The target is a LuxR family transcriptional regulator from Alicyclobacillus ferrooxydans.

Target sequence: MKYQEQKTQAGVYHIKNKRNQLSFVDSTRNINTIQRQRFMLEHHTHPNKSLQADWDKFGADAFAFEVLEILEKEPDEYYDLKGSLKKLKEKWVQQLQPVGHTGY

Starting minibinder sequence: SIAEEKEFKKAAKRLKKILLAFLELDDDDEVDEETFEELANMLKKLLKNEGIDYISEDDVRKIVKEAVEEYRKRRRKRRRRKKKAASQ

Predicted structure:
Amino acid sequence: MKYQEQKTQAGVYHIKNKRNQLSFVDSTRNINTIQRQRFMLEHHTHPNKSLQADWDKFGADAFAFEVLEILEKEPDEYYDLKGSLKKLKEKWVQQLQPVGHTGY
Amino acid sequence: SIAEEKEFKKAAKRLKKILLAFLELDDDDEVDEETFEELANMLKKLLKNEGIDYISEDDVRKIVKEAVEEYRKRRRKRRRRKKKAASQ
């Protein structure tokens, strides 16, 4: 889309292992980062060693990539973007893991 | 060794293309220090996966810098073509 606005969207996403229900939950200033996460897993270069190991073991079809929430930015809150993303990530990390697990 | 240098140069040419593909996935991305370090770590892992573990940090960062410079050049060309098309 040549004329589409190129505004970045901040938010939280996860990469869920459907075999064990563990999630890699992360926040980002730019949700397009999901494409880069998949790229790294496909090339065996992801920095999260346990996620990469499970990707290599179970294959790409075992994993789901989903946007969990887009951060709604107020005009007056842009200077605390990091804090807002951290809180949002912590909320989703708490909600998504199996009991007794911290995830990837 | 001369053999190791040839192996590295061949791999670097191929792997630089992978770094460019990675950068192109996010057309709106500026290459900040965090992204630069991400590329450097990825290149080190790509080289290790091919059995090339004798490369200095400086050589890794040099290749990453070349990929980033090529990416920025491509973006400037796209902006100029886009601007020209809009004025027609």
């Amino acid at each position: 889309m040549k004329y589409q606005e190129q505004k970045t969207q901040a938010g939280v996403y996860h990469i869920k292992n459907k075999r064990n229900q563990l999630s890699f939950v992360d926040s980002t200033r730019n949700i397009n980062t999901i494409q880069r996460q998949r790229f790294m897993l496909e090339h065996h270069t992801h920095p999260n060693k346990s996620l990469q190991a499970d990707w290599d073991k179970f294959g790409a079809d075992a994993f789901a990539f989903e946007v969990l929430e887009i951060l709604e930015k107020e005009p007056d809150e842009y200077y605390d973007l990091k804090g807002s993303l951290k809180k949002l990530k912590e909320k989703w990390v708490q909600q998504l893991q199996p009991v007794g697990h911290t995830g990837y | 060794s001369i053999a190791e240098e040839k192996e590295f140069k061949k791999a670097a040419k191929r792997l630089k293309k992978i770094l460019l593909a990675f950068l192109e996935l996010d057309d709106d991305d500026e290459v900040d220090e965090e992204t630069f370090e991400e590329l450097a770590n990825m290149l080190k892992k790509l080289l290790k996966n091919e059995g090339i573990d004798y490369i200095s940090e400086d050589d890794v960062r040099k290749i990453v810098k070349e990929a980033v410079e090529e990416y920025r050049k491509r973006r400037r060309k796209r902006r100029r073509r886009k601007k020209k098309a809009a004025s027609q």

Every structure here is computed, and each effect comes from comparing predictions, with nothing measured.

## Trial 1: Position 42

The replacement p.Met42Leu has a strongly unfavorable predicted effect on binding. In the binder's second helix, leucine rests against target Thr45 as methionine does, but binder Ile18 loses its contact with target His43. Both side chains are hydrophobic, so methionine's reach and flexibility may be what matters.

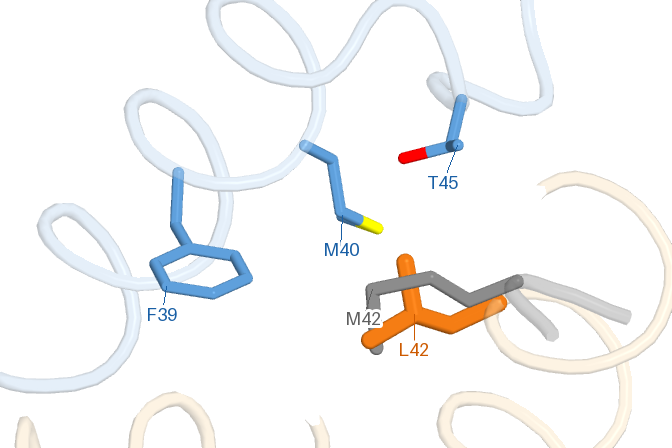
The p.Met42Leu site, with the old side chain gray, the new one orange, and target Phe39, Met40 and Thr45 blue. Here and below, any dashes link polar atoms that lie close in one sampled model; the text follows the consensus of the predictions, so the two can differ.

## Trial 2: Positions 22, 29 and 46

As long as it carries p.Phe22His + p.Asp29Thr + p.Leu46Val, the binder is expected to fall far below the starting design. Originally, binder Phe22 lies against target Arg36, Phe39 and Met40, binder Asp29 forms a salt bridge with that arginine, and binder Leu46 meets target Thr45. The variant cannot be placed reliably. Weaker hydrophobic packing and the lost charge are both plausible causes.

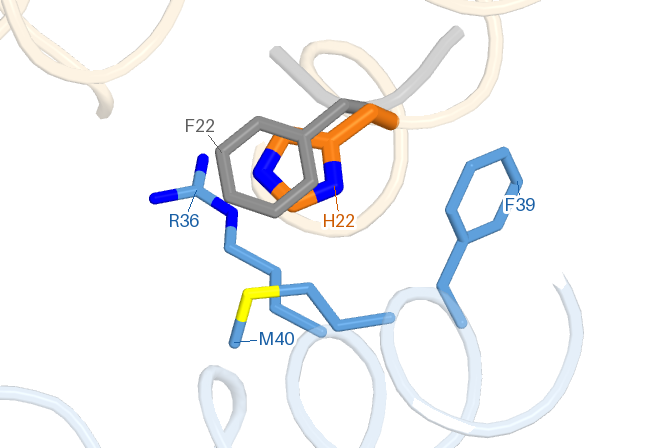
Binder p.Phe22His beside target Arg36, Phe39 and Met40.

## Trial 3: Positions 25, 46 and 49

The combination p.Leu25Ile + p.Leu46Gln + p.Asn49Tyr is predicted to be unfavorable for binding. Binder Ile25 keeps leucine's contacts with target Gln35, Arg36 and Phe39, and binder Tyr49 gains a hydrogen bond to target His44. Binder Gln46, however, only grazes target His43 and Thr45. Losing leucine's packing there may outweigh the new bond, although the effects cannot be separated.

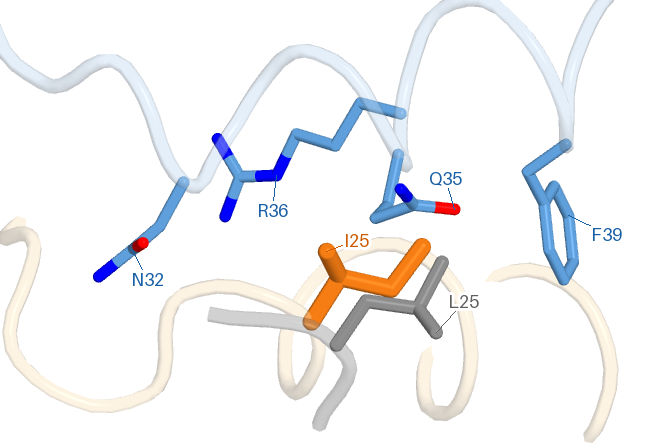
Binder p.Leu25Ile with target Asn32, Gln35, Arg36 and Phe39.

## Trial 4: Positions 18, 26 and 42

For p.Ile18Thr + p.Asp26Val + p.Met42Glu, the computed effect on binding is strongly unfavorable. In the starting binder, Ile18 touches target Phe39 and His43, Asp26 hydrogen-bonds to target Asn30, and Met42 meets target Thr45. No trustworthy arrangement emerges for the variant. Making hydrophobic contact residues polar or charged may be responsible.

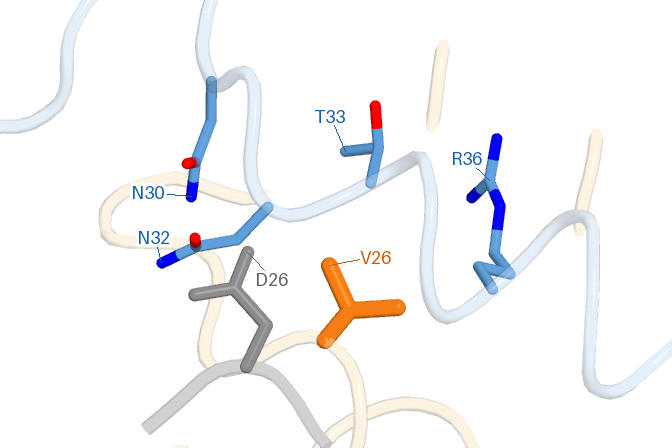
Binder p.Asp26Val near target Asn30, Asn32, Thr33 and Arg36.

## Trial 5: Positions 22, 23 and 45

With p.Phe22Leu + p.Leu23Asn + p.Lys45Ile included, the binder is predicted to trail the best design so far by a wide margin. Beforehand, the backbones of binder Phe22 and Leu23 hydrogen-bond to target Arg36, and binder Lys45 bonds to the backbone of target His46. The replacements remove an aromatic ring, a hydrophobic side chain and an amino group, but the resulting complex is too uncertain to show which matters.

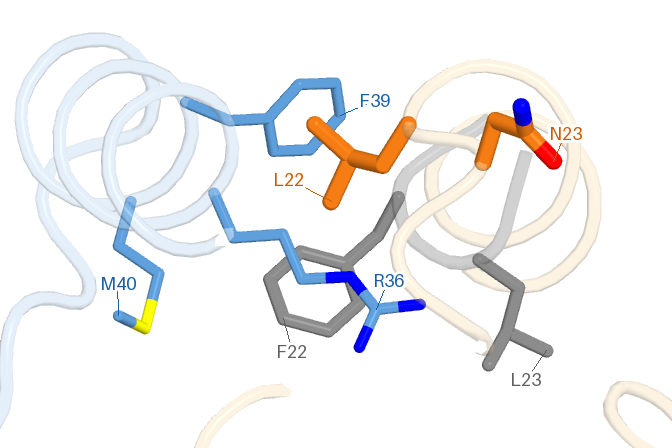
Binder p.Phe22Leu + p.Leu23Asn laid onto the earlier design's pose, with target Arg36, Phe39 and Met40.

## Trial 6: Positions 23, 29 and 45

The set p.Leu23Gln + p.Asp29Tyr + p.Lys45Thr is strongly unfavorable for predicted binding. Binder Tyr29 cannot reproduce aspartate's salt bridge with target Arg36, and position 23, whose backbone holds that same arginine, becomes polar. Disruption around the arginine is a reasonable guess, but there is no dependable placement to check it against.

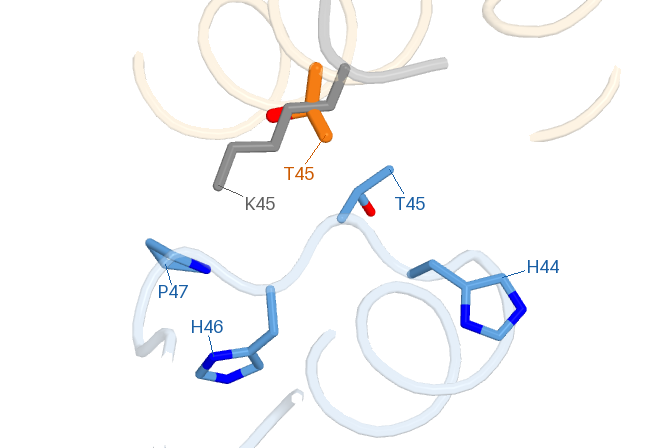
Binder p.Lys45Thr beside target His44, Thr45, His46 and Pro47.

## Trial 7: Positions 44, 45 and 82

The replacements p.Lys44Tyr + p.Lys45Thr + p.Lys82Arg have a favorable predicted effect on binding. Binder Thr45 stays against target Thr45 but gives up lysine's hydrogen bond to the target backbone. In the third helix, binder Arg82 gains a contact with target Tyr3, whose ring may suit arginine's flat guanidinium group. Binder position 44 has no consistent partner before or after. No single replacement can take the credit, and all three are carried forward.

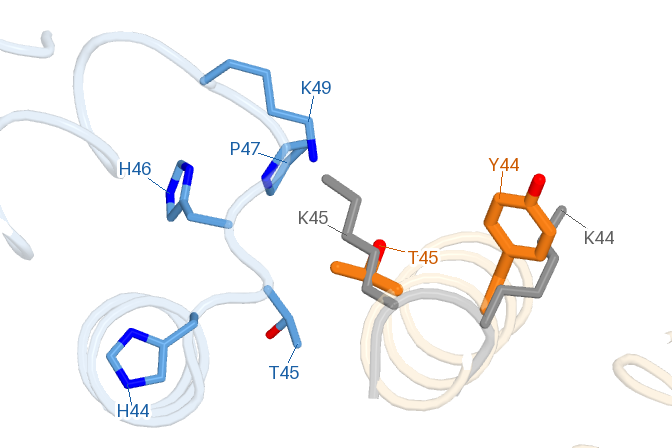
Binder p.Lys44Tyr + p.Lys45Thr with target His44, Thr45, His46, Pro47 and Lys49.

## Trial 8: Position 25

As long as p.Leu25Ala is present, the binder is expected to perform far worse than the best design so far. Leucine, in the first helix, lies against target Gln35, Arg36 and Phe39, whereas alanine scarcely reaches Gln35. Hydrogen bonds to target Arg36 and Asn30 also disappear, while binder Asp26 and Thr35 form new polar links to the arginine. These apparently cannot compensate for the missing hydrophobic bulk.

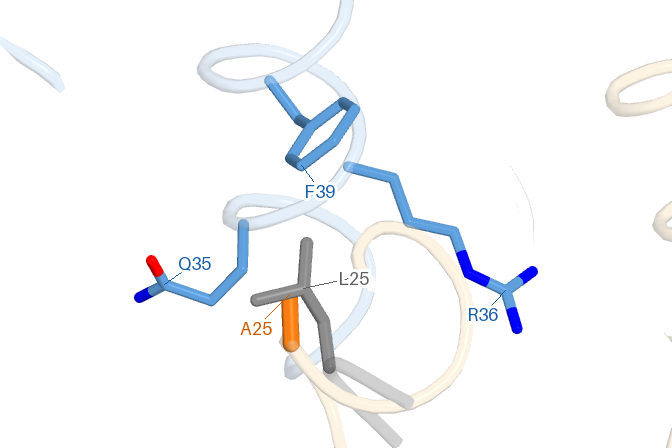
Binder p.Leu25Ala facing target Gln35, Arg36 and Phe39.

## Trial 9: Position 28

The replacement p.Asp28Glu is predicted to be neutral for binding. The loop aspartate only brushes target Gln6, and glutamate finds no lasting partner. The same hydrogen bonds to target Arg36 and Asn30 vanish as in trial 8, with similar substitutes. This suggests that the earlier penalty comes mainly from losing leucine's packing.

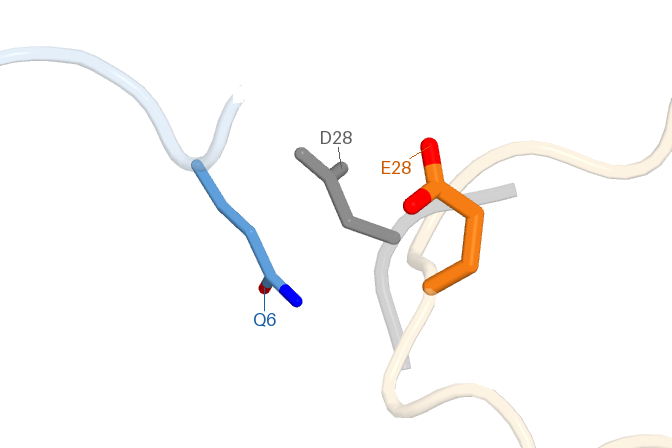
Binder p.Asp28Glu near target Gln6.

## Trial 10: Position 46

For p.Leu46Lys, the modelled effect on binding is unfavorable. Both side chains reach target Thr45 from the second helix, so the contacts alone do not explain the decline. Glutamine and valine here also occur in poorer designs, consistent with a preference for a full-sized hydrophobic residue.

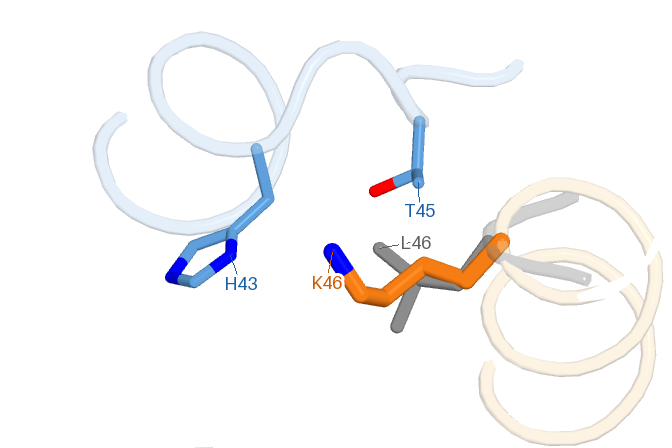
Binder p.Leu46Lys beside target His43 and Thr45.

## Trial 11: Position 38

With p.Glu38Gln included, the binder is expected to track the best design so far closely. Glutamate has no stable target partner, while glutamine lightly touches target Gln37, and binder Met42 loses contact with target Met40. The charge at this second-helix position seems to matter little.

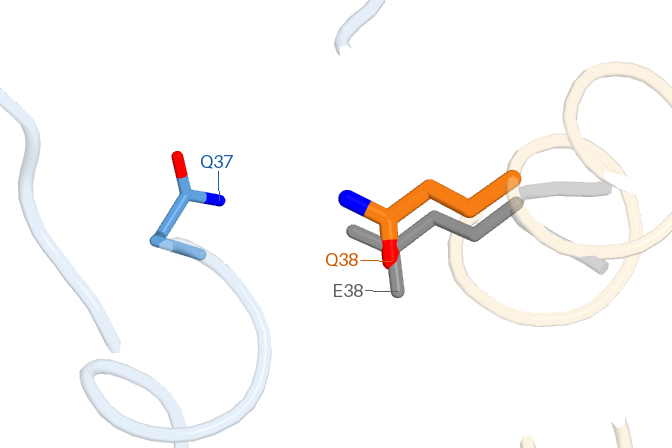
Binder p.Glu38Gln near target Gln37.

## Trial 12: Position 45

The replacement p.Thr45Leu is neutral for predicted binding. Leucine sits against target Thr45 just as threonine does, suggesting that the binder's hydroxyl is dispensable. Elsewhere, binder Asp29 gains packing against target Arg36, and binder Asp32 loses a salt bridge with target Arg29. Threonine is retained.

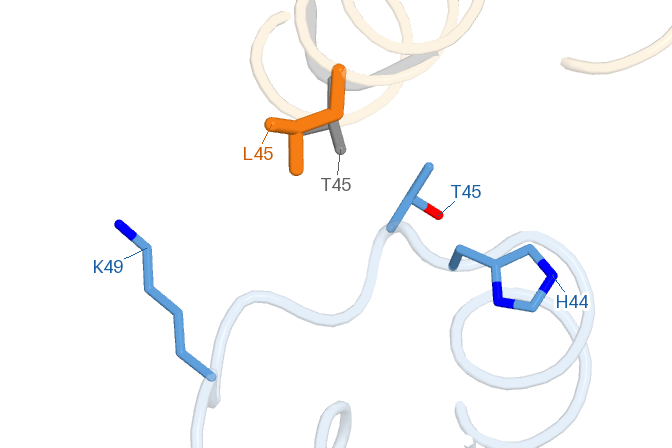
Binder p.Thr45Leu with target His44, Thr45 and Lys49.

## Trial 13: Position 42

The replacement p.Met42Gln has a strongly unfavorable computed effect on binding. In the best design so far, methionine spans target Phe39, Met40 and Thr45; with glutamine, the binder's placement becomes uncertain. Glutamine has similar length but is polar, while the leucine of trial 1 is hydrophobic but shorter and branched. The site therefore appears to need both methionine's shape and its nonpolar character.

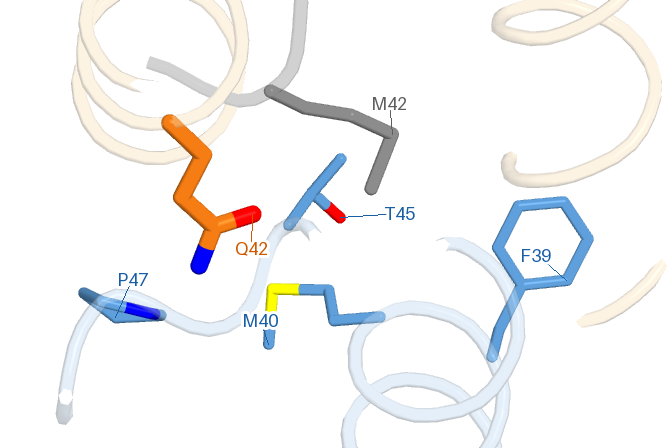
Binder p.Met42Gln laid onto the earlier design's pose, with target Phe39, Met40, Thr45 and Pro47.

## Trial 14: Position 49

Carrying p.Asn49Arg, the binder is predicted to stay about level with the best design so far. Asparagine, in the second helix, hydrogen-bonds to the backbone of target His44, whereas arginine leans against that residue. One interaction may simply offset the other.

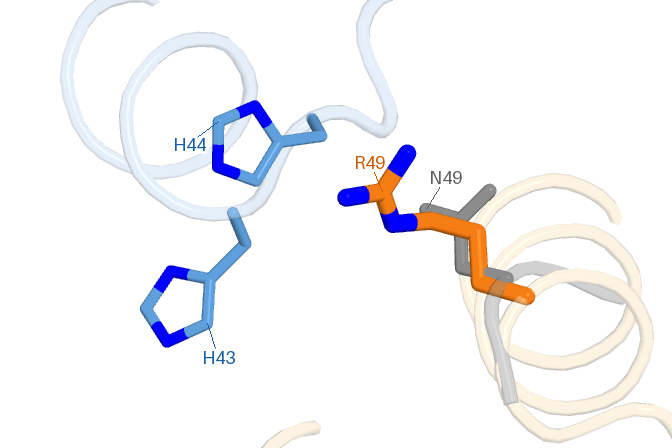
Binder p.Asn49Arg beside target His43 and His44.

## Trial 15: Position 23

The replacement p.Leu23Tyr is predicted to be strongly unfavorable for binding. Leucine engages target Arg36 through its backbone, which tyrosine could also do, yet the variant has no reliable bound arrangement. The contacts leave this unexplained. Perhaps leucine's side chain helps hold the end of the first helix in position.

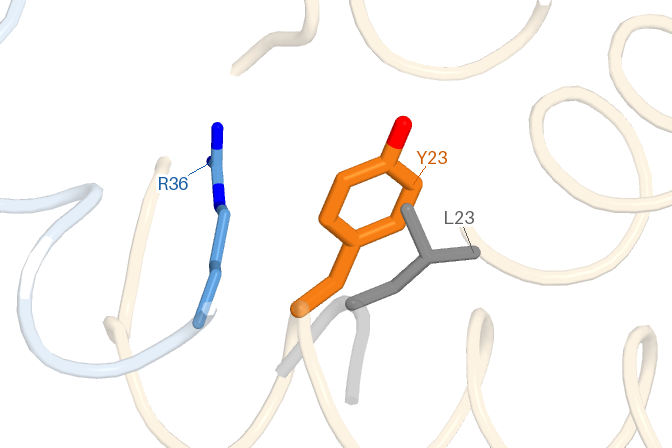
Binder p.Leu23Tyr near target Arg36.

## Trial 16: Position 27

For p.Asp27Ser, the expected effect on binding is neutral. The loop aspartate makes only glancing contact with target Gln6, and the smaller, uncharged serine makes none that persists. There is probably little to lose here.

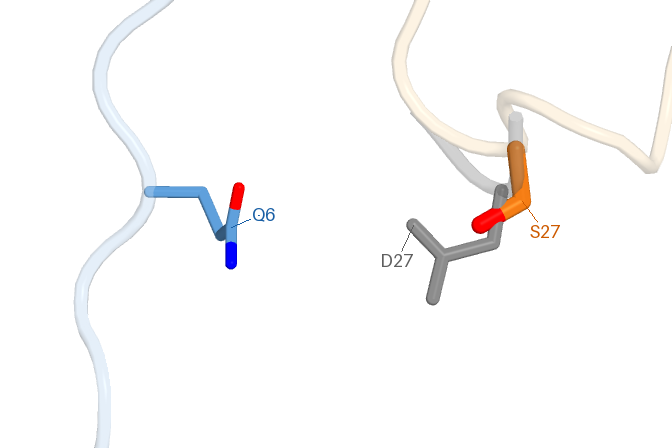
Binder p.Asp27Ser near target Gln6.

## Trial 17: Position 85

With p.Ala85Ser in place, predicted binding remains close to that of the best design so far. Alanine, near the end of the third helix, just skims target Met1, and serine's added hydroxyl finds no regular partner. Binder Asp29 gains packing against target Arg36 without evident benefit.

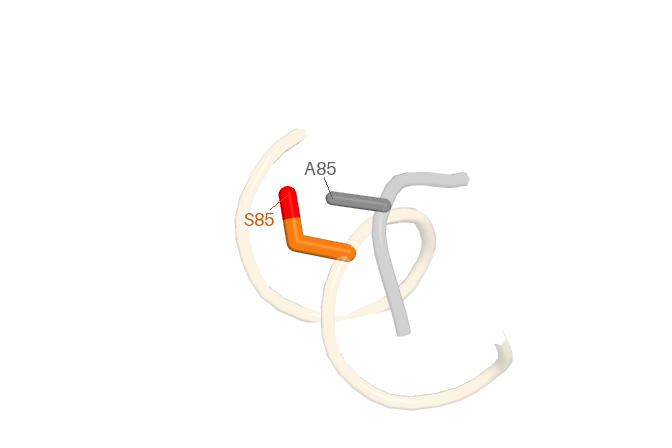
Binder p.Ala85Ser, with no target residue close enough to draw.

## Trial 18: Position 26

The replacement p.Asp26Ala is predicted to be favorable for binding. Aspartate's hydrogen bond to target Asn30 gives way to alanine nestling against target Asn32, Thr33 and Arg36. Binder Asp28 takes over the bond to Asn30, and binder Glu38 now meets target Met40. The gain comes even though binder Asp29 loses its salt bridge and binder Glu34 approaches the like-charged target Asp26. A small, uncharged side chain may let the loop fit more snugly, and the replacement is kept.

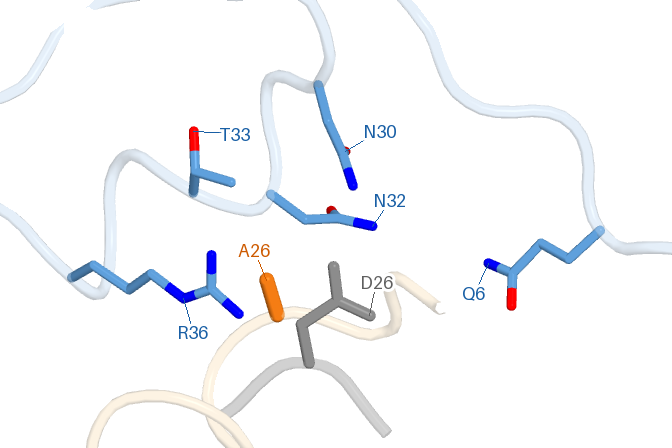
Binder p.Asp26Ala with target Gln6, Asn30, Asn32, Thr33 and Arg36.

## The final design and the target's preferences

The best design overall carries p.Asp26Ala + p.Lys44Tyr + p.Lys45Thr + p.Lys82Arg. It is predicted to bind far better than the starting design, with a confidently modelled interface.

Final sequence: SIAEEKEFKKAAKRLKKILLAFLELADDDEVDEETFEELANMLYTLLKNEGIDYISEDDVRKIVKEAVEEYRKRRRKRRRRRKKAASQ

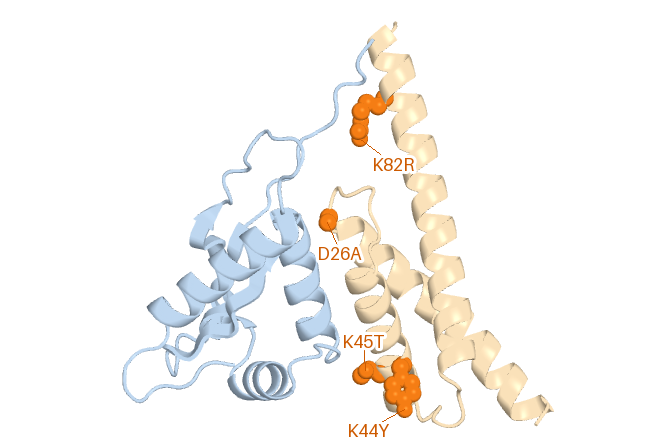
The whole final complex, with the target pale blue, the binder pale orange and side chains that differ from the start as orange spheres.

The predictions favor a hydrophobic binder face over target Arg36, Phe39, Met40 and Thr45. The binder supplies it through Ile18, Ala21, Phe22 and Leu25 in the first helix and Met42 and Leu46 in the second. Single replacements support keeping methionine at 42 and leucine at 23, 25 and 46, while the evidence for Ile18 and Phe22 comes only from contacts and combined changes.

Around this face, the predictions favor a small alanine at binder position 26 and accept threonine or leucine at 45. Binder Arg82 against target Tyr3 belongs to a favorable combination, although its own contribution is untested. Binder positions 27, 28, 38, 49 and 85 tolerate the replacements tried. The changes to avoid are shrinking binder Leu25, putting a charge at 46, introducing tyrosine at 23, and exchanging Met42 for a branched or polar side chain.